Researcher: What is the target, and where does the binder sit?

Modeller: It is a bacterial PAS domain-containing protein, possibly just one domain of it. The site spans helices near its N-terminus and neighbouring strands. All structures and binding outcomes here are computed estimates, and none has been measured.

Researcher: The target sequence is MKFREKMKELEIQDALEYTERIINTMHDPLIILYEDLKVALASRSFYQAFDVKPEETEGQFIYDLGNFQWDILKLRQLLEEILPRTESFDNFEVEHDFPGIGKRIMSLNACRFYLEANRTKLIIITIKDITDRKMIDSLRNKVMELEERLKKYPENPH

The starting design, a 75-residue minibinder, is SDEERRLRRLRRAYRIAFIAAVIAVLSAVFLLLDPNATPEERAERREELRELVEEAEEIIEKGRREIREAERRAR

The two are predicted to dock like this:
Amino acid sequence: MKFREKMKELEIQDALEYTERIINTMHDPLIILYEDLKVALASRSFYQAFDVKPEETEGQFIYDLGNFQWDILKLRQLLEEILPRTESFDNFEVEHDFPGIGKRIMSLNACRFYLEANRTKLIIITIKDITDRKMIDSLRNKVMELEERLKKYPENPH
Amino acid sequence: SDEERRLRRLRRAYRIAFIAAVIAVLSAVFLLLDPNATPEERAERREELRELVEEAEEIIEKGRREIREAERRAR
């Protein structure tokens, strides 16, 4: 049963609303997974950034999202190889070409946590799009290179 | 620079506080899903969740203001 449907069944929809308010305060995309990598909940910014819909996301394997566009080798490495051996991993960079959106460079921060009361294991992933930062850094390096070249030529060359 | 290092530390602290707030809220929500909870226990936990969310929102907004101010200084 999907997380949203369970909340409705128990008539605690206000708890869902509160949960969404908190995760939606962050403008970086956020997605919460169960241990089996099915999506429990995602932030509004996640849906907007990656052009996917809640009804096509909740309860699905993360790799299946957006018609399998999220089946990314480095993401599998993080979720299946790295994260199981640690509680968290920060600044994991993934470069991927999303159809309809374009090439993106993302910095992932992932952590696992265990809710002992319900014996539920969850994974929180935040995604920072660093594509523009990488472009700006590249341009800054180019400017620095040009400035070094200009120092080799006097202001009044003859 | 000192301002860039301060900004980096502020952004890290904000990220940690935000994730901690999400974990706390999820913990409180999952306590509401306990099938063995009495109606009275569930009502109490719902009120605690409401209070927790309000506190989390205040802390998060305060952190966002501090980051925005630090970004202005670093320009």

How do they meet?

Modeller: The binder's first helix lies against largely hydrophobic target residues, including F3, M7, M26, F113 and I124. Its second runs beside target D14, Y18 and R21. Each mutant is compared with the parent, the best design so far.

Researcher: Binder F18 rests against target M26 and L30. What does F18L do?

Modeller: It is predicted to be severely damaging, and no reliable bound arrangement emerges. Leucine is hydrophobic too, but probably lacks the reach and flat face this spot needs.

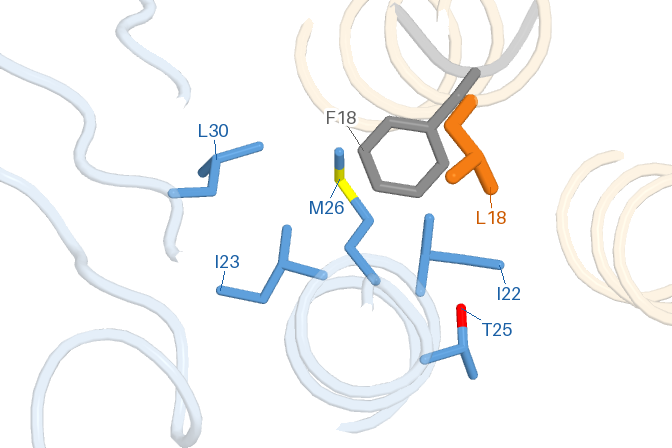
Binder F18L near target I23, M26 and L30, with the old side chain gray, the new one orange and target residues blue. These views use one predicted model apiece and draw its polar contacts as dashes; the description keeps to bonds found in a majority of the models.

Researcher: Binder V53 contacts target Y18 and I22, while A56 grazes I22. What about V53Y with A56E?

Modeller: The pair is predicted to be very damaging, leaving the binder's placement uncertain. Tyrosine may crowd the target helix, or glutamate may sit poorly beside isoleucine.

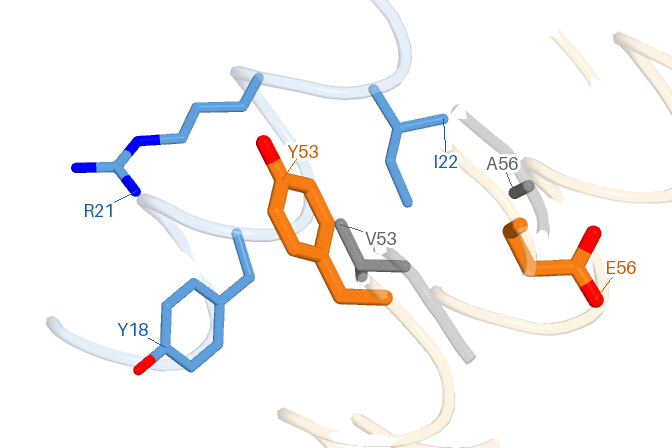
Binder V53Y and A56E near target Y18, R21 and I22.

Researcher: And V25L, where the binder's valine just brushes target T19 and I22?

Modeller: That is predicted to be damaging. Leucine settles against target I22, as does binder F18, but F18 loses target L30, and binder R46 and R50 lose packing against target D14 and Y18. The larger side chain seems to shift the fit.

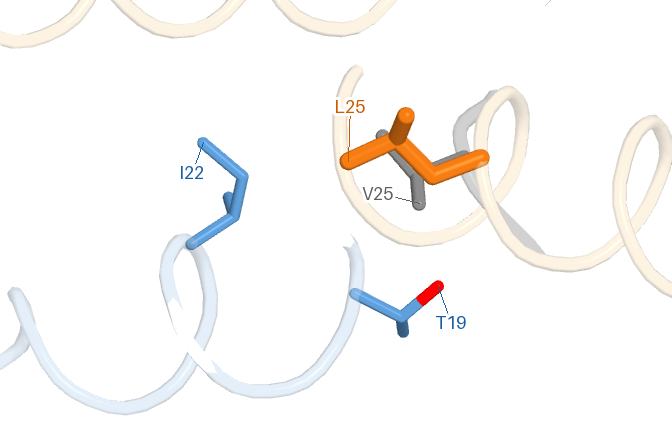
Binder V25L near target T19 and I22.

Researcher: Binder L33 nestles among target K6, M7, L10 and I12. How does L33T fare?

Modeller: The prediction is heavily damaging, with no dependable complex. Shorter, more polar threonine probably cannot cover this greasy patch.

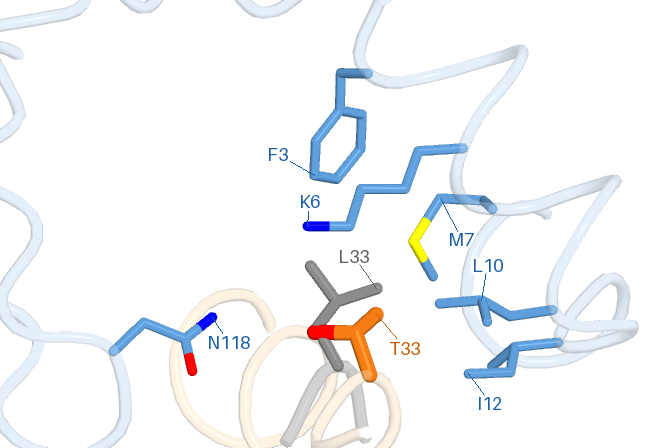
Binder L33T near target K6, M7, L10 and I12.

Researcher: What about F18Y with A37L? Binder F18 meets target M26 and L30, and A37 is a loop residue without lasting target contact.

Modeller: This mutant is predicted to be advantageous and becomes the parent. Tyrosine keeps the ring's contacts and adds hydrogen bonding to the backbone of target I22 and I23, though binder R46 loses some contacts. L37 stays clear of the target, so the hydroxyl is the likelier cause, but neither change appears alone.

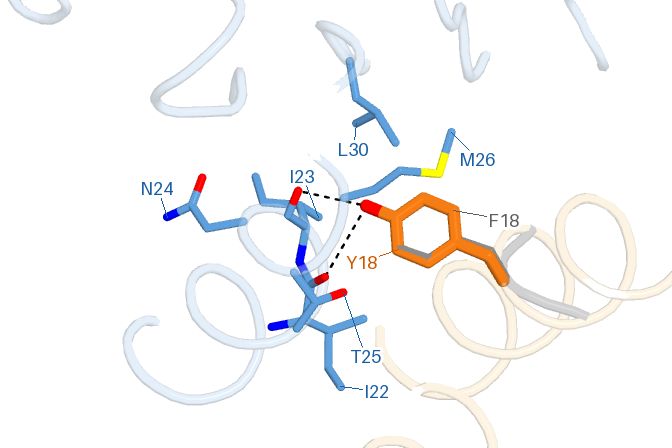
Binder F18Y near target I22, I23, M26 and L30.

Researcher: Binder Y18 now has those contacts, and E57 forms a salt bridge with target R21. What of Y18W with E57W?

Modeller: Together they are predicted to be damaging. W18 reaches target T25 and T126 but no longer hydrogen-bonds to target I23. W57 leans on target T25, giving up the salt bridge. The added surface may not repay the lost polar pairings.

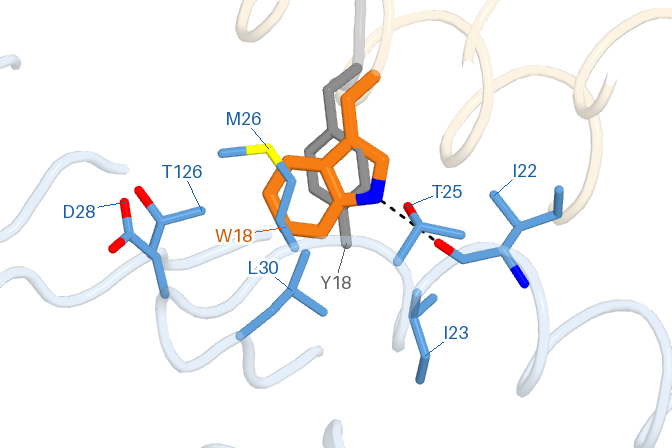
Binder Y18W near target I22, I23, T25, M26 and T126.

Researcher: Binder L32 skims target L10, I12 and A15, and R50 lies against target Y18. What happens with L32F and R50D?

Modeller: A strongly damaging result is predicted, without a credible docking. Aspartate lacks arginine's long chain for covering a ring, and phenylalanine may be too bulky. Either could be responsible.

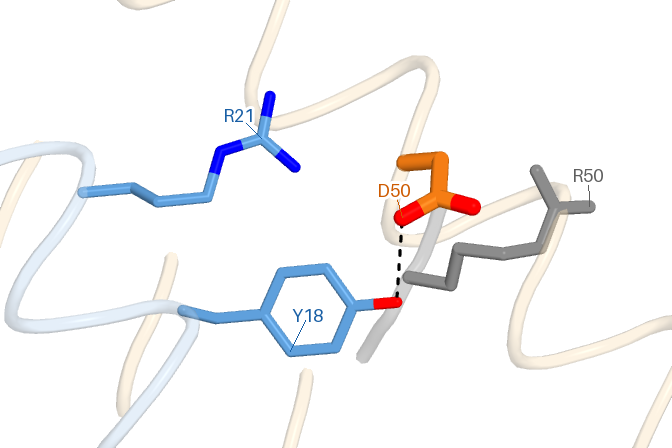
Binder R50D near target Y18 and R21.

Researcher: Consider V22I, F30K, L32F and D34L. Binder V22 contacts target I23 and I124, and F30 sits among target F3, L115, N118, T120 and L122. L32 touches lightly, and D34 has no stable contact.

Modeller: The set is predicted to be very damaging, and its binding geometry is unresolved. Putting a charge in F30's largely hydrophobic niche is a plausible cause, though L32F also recurs.

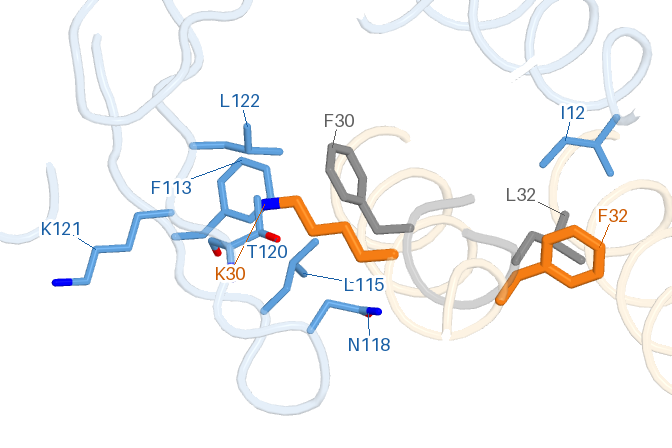
Binder F30K and L32F, laid onto the parent's pose, near target I12, L115, N118 and L122.

Researcher: Binder V29 fits against target F3, M7 and A15. What does V29I do?

Modeller: One extra carbon is predicted to be severely damaging. Isoleucine keeps target F3 and M7 but trades A15 for T19, while binder R11 comes near the like-charged target R133. A tight space may force the helix to shift, though these contacts hardly explain so large a drop.

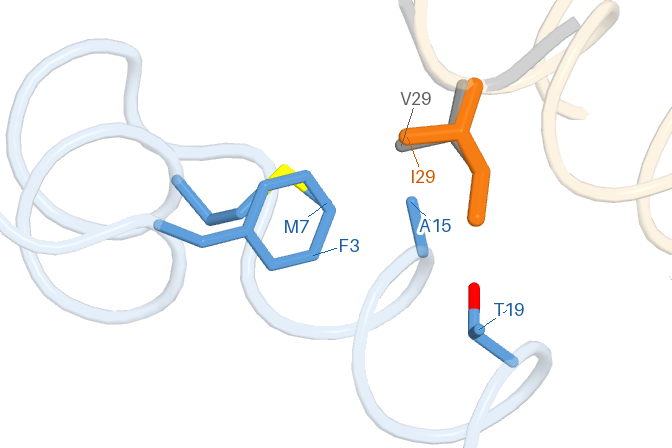
Binder V29I near target F3, M7, A15 and T19.

Researcher: What about I16N, S27T, F30Y and I60L? Binder I16 has no persistent contact, S27 grazes target L115, F30 fills its niche, and I60 brushes target T25.

Modeller: They are predicted to be tolerated, with essentially no difference, so the parent stays. Y30 keeps most of the ring's neighbours but loses target L122 and a backbone hydrogen bond to N118. Binder L26 loses target I32, and the other changed residues remain peripheral. Gains and losses might cancel.

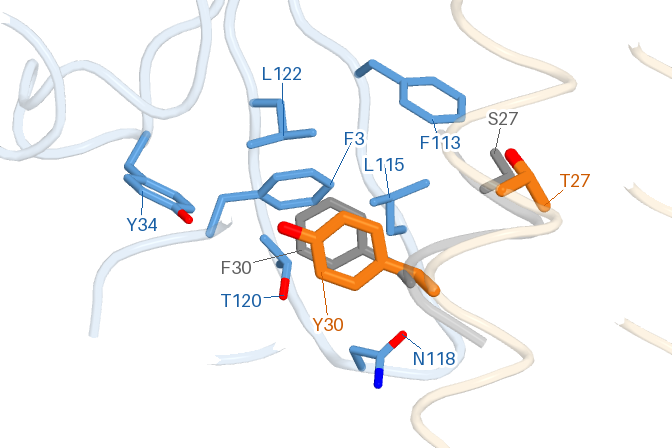
Binder F30Y and S27T near target F3, F113, L115 and N118.

Researcher: And I19P with V29L? Binder I19 lightly meets target C111, I124 and T126, and V29 still contacts target F3, M7 and A15.

Modeller: That pairing is predicted to be highly damaging and yields no trustworthy complex. Proline disrupts helical hydrogen bonding, and leucine again enlarges position 29, so both are suspects.

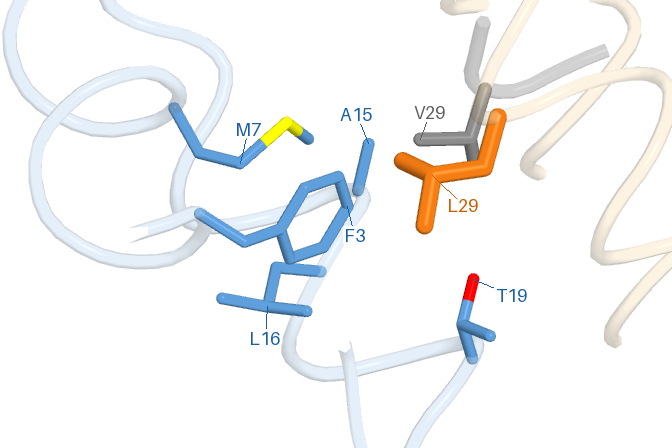
Binder V29L near target F3, M7, A15 and T19.

Researcher: Take I23V, V25Y, L26F and F30Y. Binder I23 contacts target F113 and I124, V25 skims target T19 and I22, L26 meets target I32 and F113, and F30 occupies its niche.

Modeller: Predictions make this severely damaging, with no settled placement. F30Y appeared in a tolerated mutant, so crowding from new rings at 25 and 26 seems likelier, though unproven.

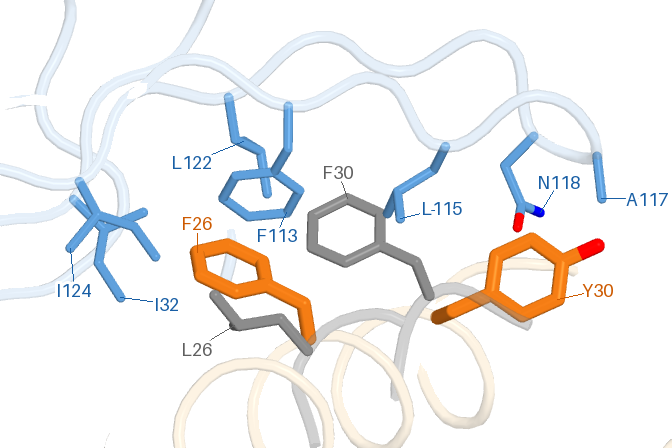
Binder L26F and F30Y, laid onto the parent's pose, near target I32, F113, L115 and N118.

Researcher: What does I60L do alone, given that binder I60 only brushes target T25?

Modeller: It is predicted to be advantageous and is carried forward. Leucine touches T25 just as lightly, and binder R64 loses its hydrogen bond to that residue's backbone, so contacts don't explain the gain. Leucine's greater preference for helices might contribute.

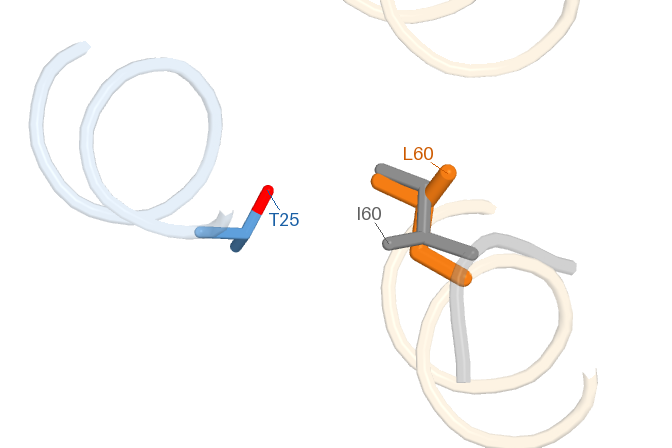
Binder I60L near target T25.

Researcher: How about R15H, L31N, L33D and E57R? In this parent, binder R15 contacts target M26, L31 target A117, and L33 target K6, while E57 pairs with target R21.

Modeller: The combination is predicted to be very damaging, and no convincing complex forms. Aspartate brings charge to a hydrophobic patch, and arginine at 57 would face another positive charge. The blame cannot be apportioned.

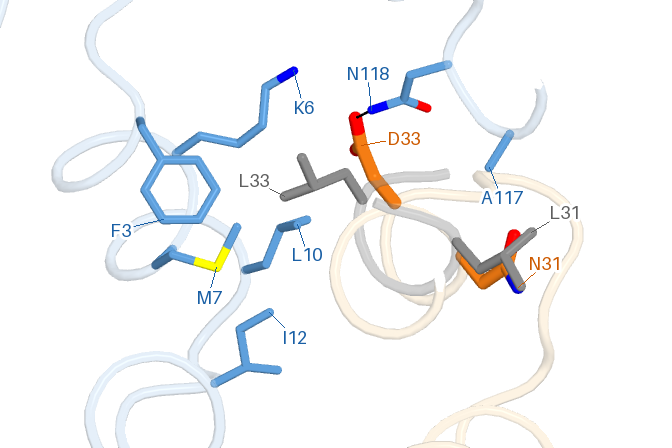
Binder L33D and L31N near target K6, M7, L10 and A117.

Researcher: Binder Y14 lies against target M26, and R64 now just grazes target T25. What of Y14D with R64A?

Modeller: They are predicted to be strongly damaging, leaving the bound position unclear. Replacing a ring beside methionine with a small acid probably matters more than trimming a marginal arginine, though the two aren't separated.

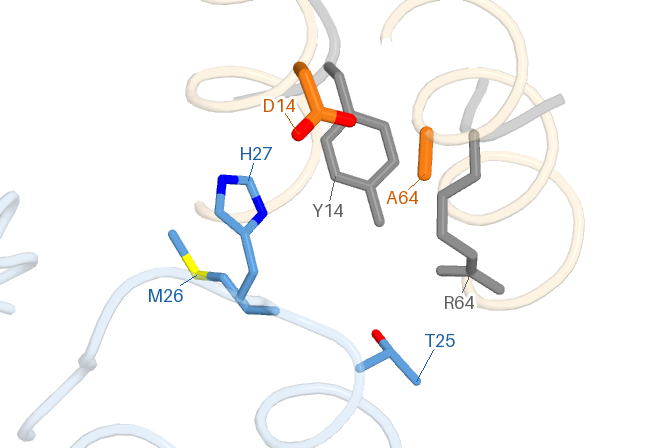
Binder Y14D and R64A near target T25, M26 and H27.

Researcher: Consider R15H, S27T, L31R and D34E. Binder R15 meets target M26, S27 skims target L115, L31 contacts target A117, and D34 has no regular partner.

Modeller: These are predicted to be advantageous, and all enter the parent. H15 rests on target T126, T27 on L115 and E34 on A117, while R31 lightly meets target A117 and N118. Binder V22 regains target I124. Several small adjustments may seat the helix better, but no single change earns the credit.

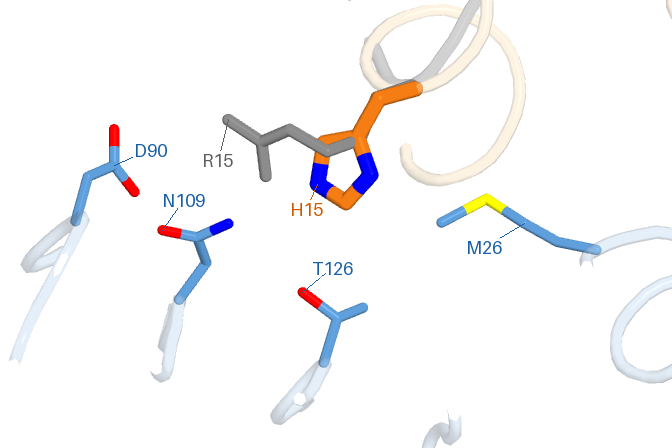
Binder R15H near target M26, D90, N109 and T126.

Researcher: Binder Y14 contacts target M26 and hydrogen-bonds to the backbone of T25. V53 meets target Y18 and I22. What about Y14L with V53L?

Modeller: The mutant is predicted to be damaging. L14 keeps M26 but cannot make the hydrogen bond. L53 adds target R21, and binder R12 gains a salt bridge with target D90, yet binder V29 loses target F3. The missing hydroxyl or a shifted fit may outweigh the additions.

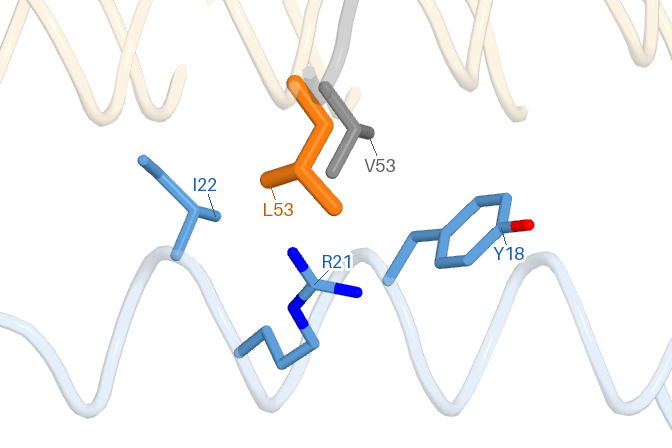
Binder V53L near target Y18, R21 and I22.

Researcher: And I23Q with R31A? Binder I23 contacts target F113 and I124, and R31 brushes target A117 and N118.

Modeller: Both together are predicted to be tolerated, about level with the parent, which stays. Q23 keeps F113, but it and binder V22 lose target I124, and A31 only grazes N118. Binder R64 recovers its hydrogen bond to target T25, perhaps compensating.

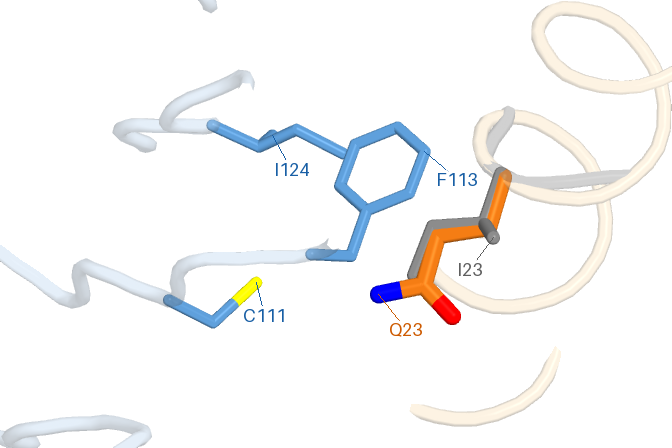
Binder I23Q near target C111, F113 and I124.

Researcher: Which design is best overall?

Modeller: The one carrying R15H, F18Y, S27T, L31R, D34E, A37L and I60L. It is predicted to be far better than the start, with a confidently modelled interface.

Its sequence is SDEERRLRRLRRAYHIAYIAAVIAVLTAVFRLLEPNLTPEERAERREELRELVEEAEEILEKGRREIREAERRAR

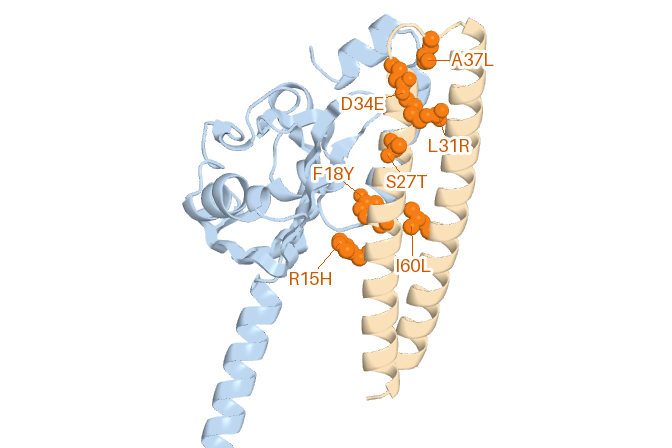
The final complex, with the target pale blue, the binder pale orange and side chains that differ from the start as orange spheres.

Researcher: What does this target want from a binder?

Modeller: The predictions favor a closely fitted hydrophobic first helix. That means valine at binder position 29 against target F3, M7 and A15, leucine at 33 beside target K6 and M7, and an aromatic ring at 30 near target L115. Binder V22, V25 and L26 supply compact packing between these and the tyrosines at 14 and 18, which cover target M26 while hydrogen-bonding to its nearby backbone.

On the second helix, they favor leucine at 60 and keeping binder R50 and V53 against target Y18, with E57 opposite target R21, although the evidence for those three comes from combined changes. Binder positions 23 and 31 appear more forgiving.

They argue against enlarging 25 or 29, removing the ring at 18 and making 33 small and polar. Charge in the hydrophobic patches and proline within the helix also look risky. Extra contacts are no guarantee of better predicted binding when they disturb those already there.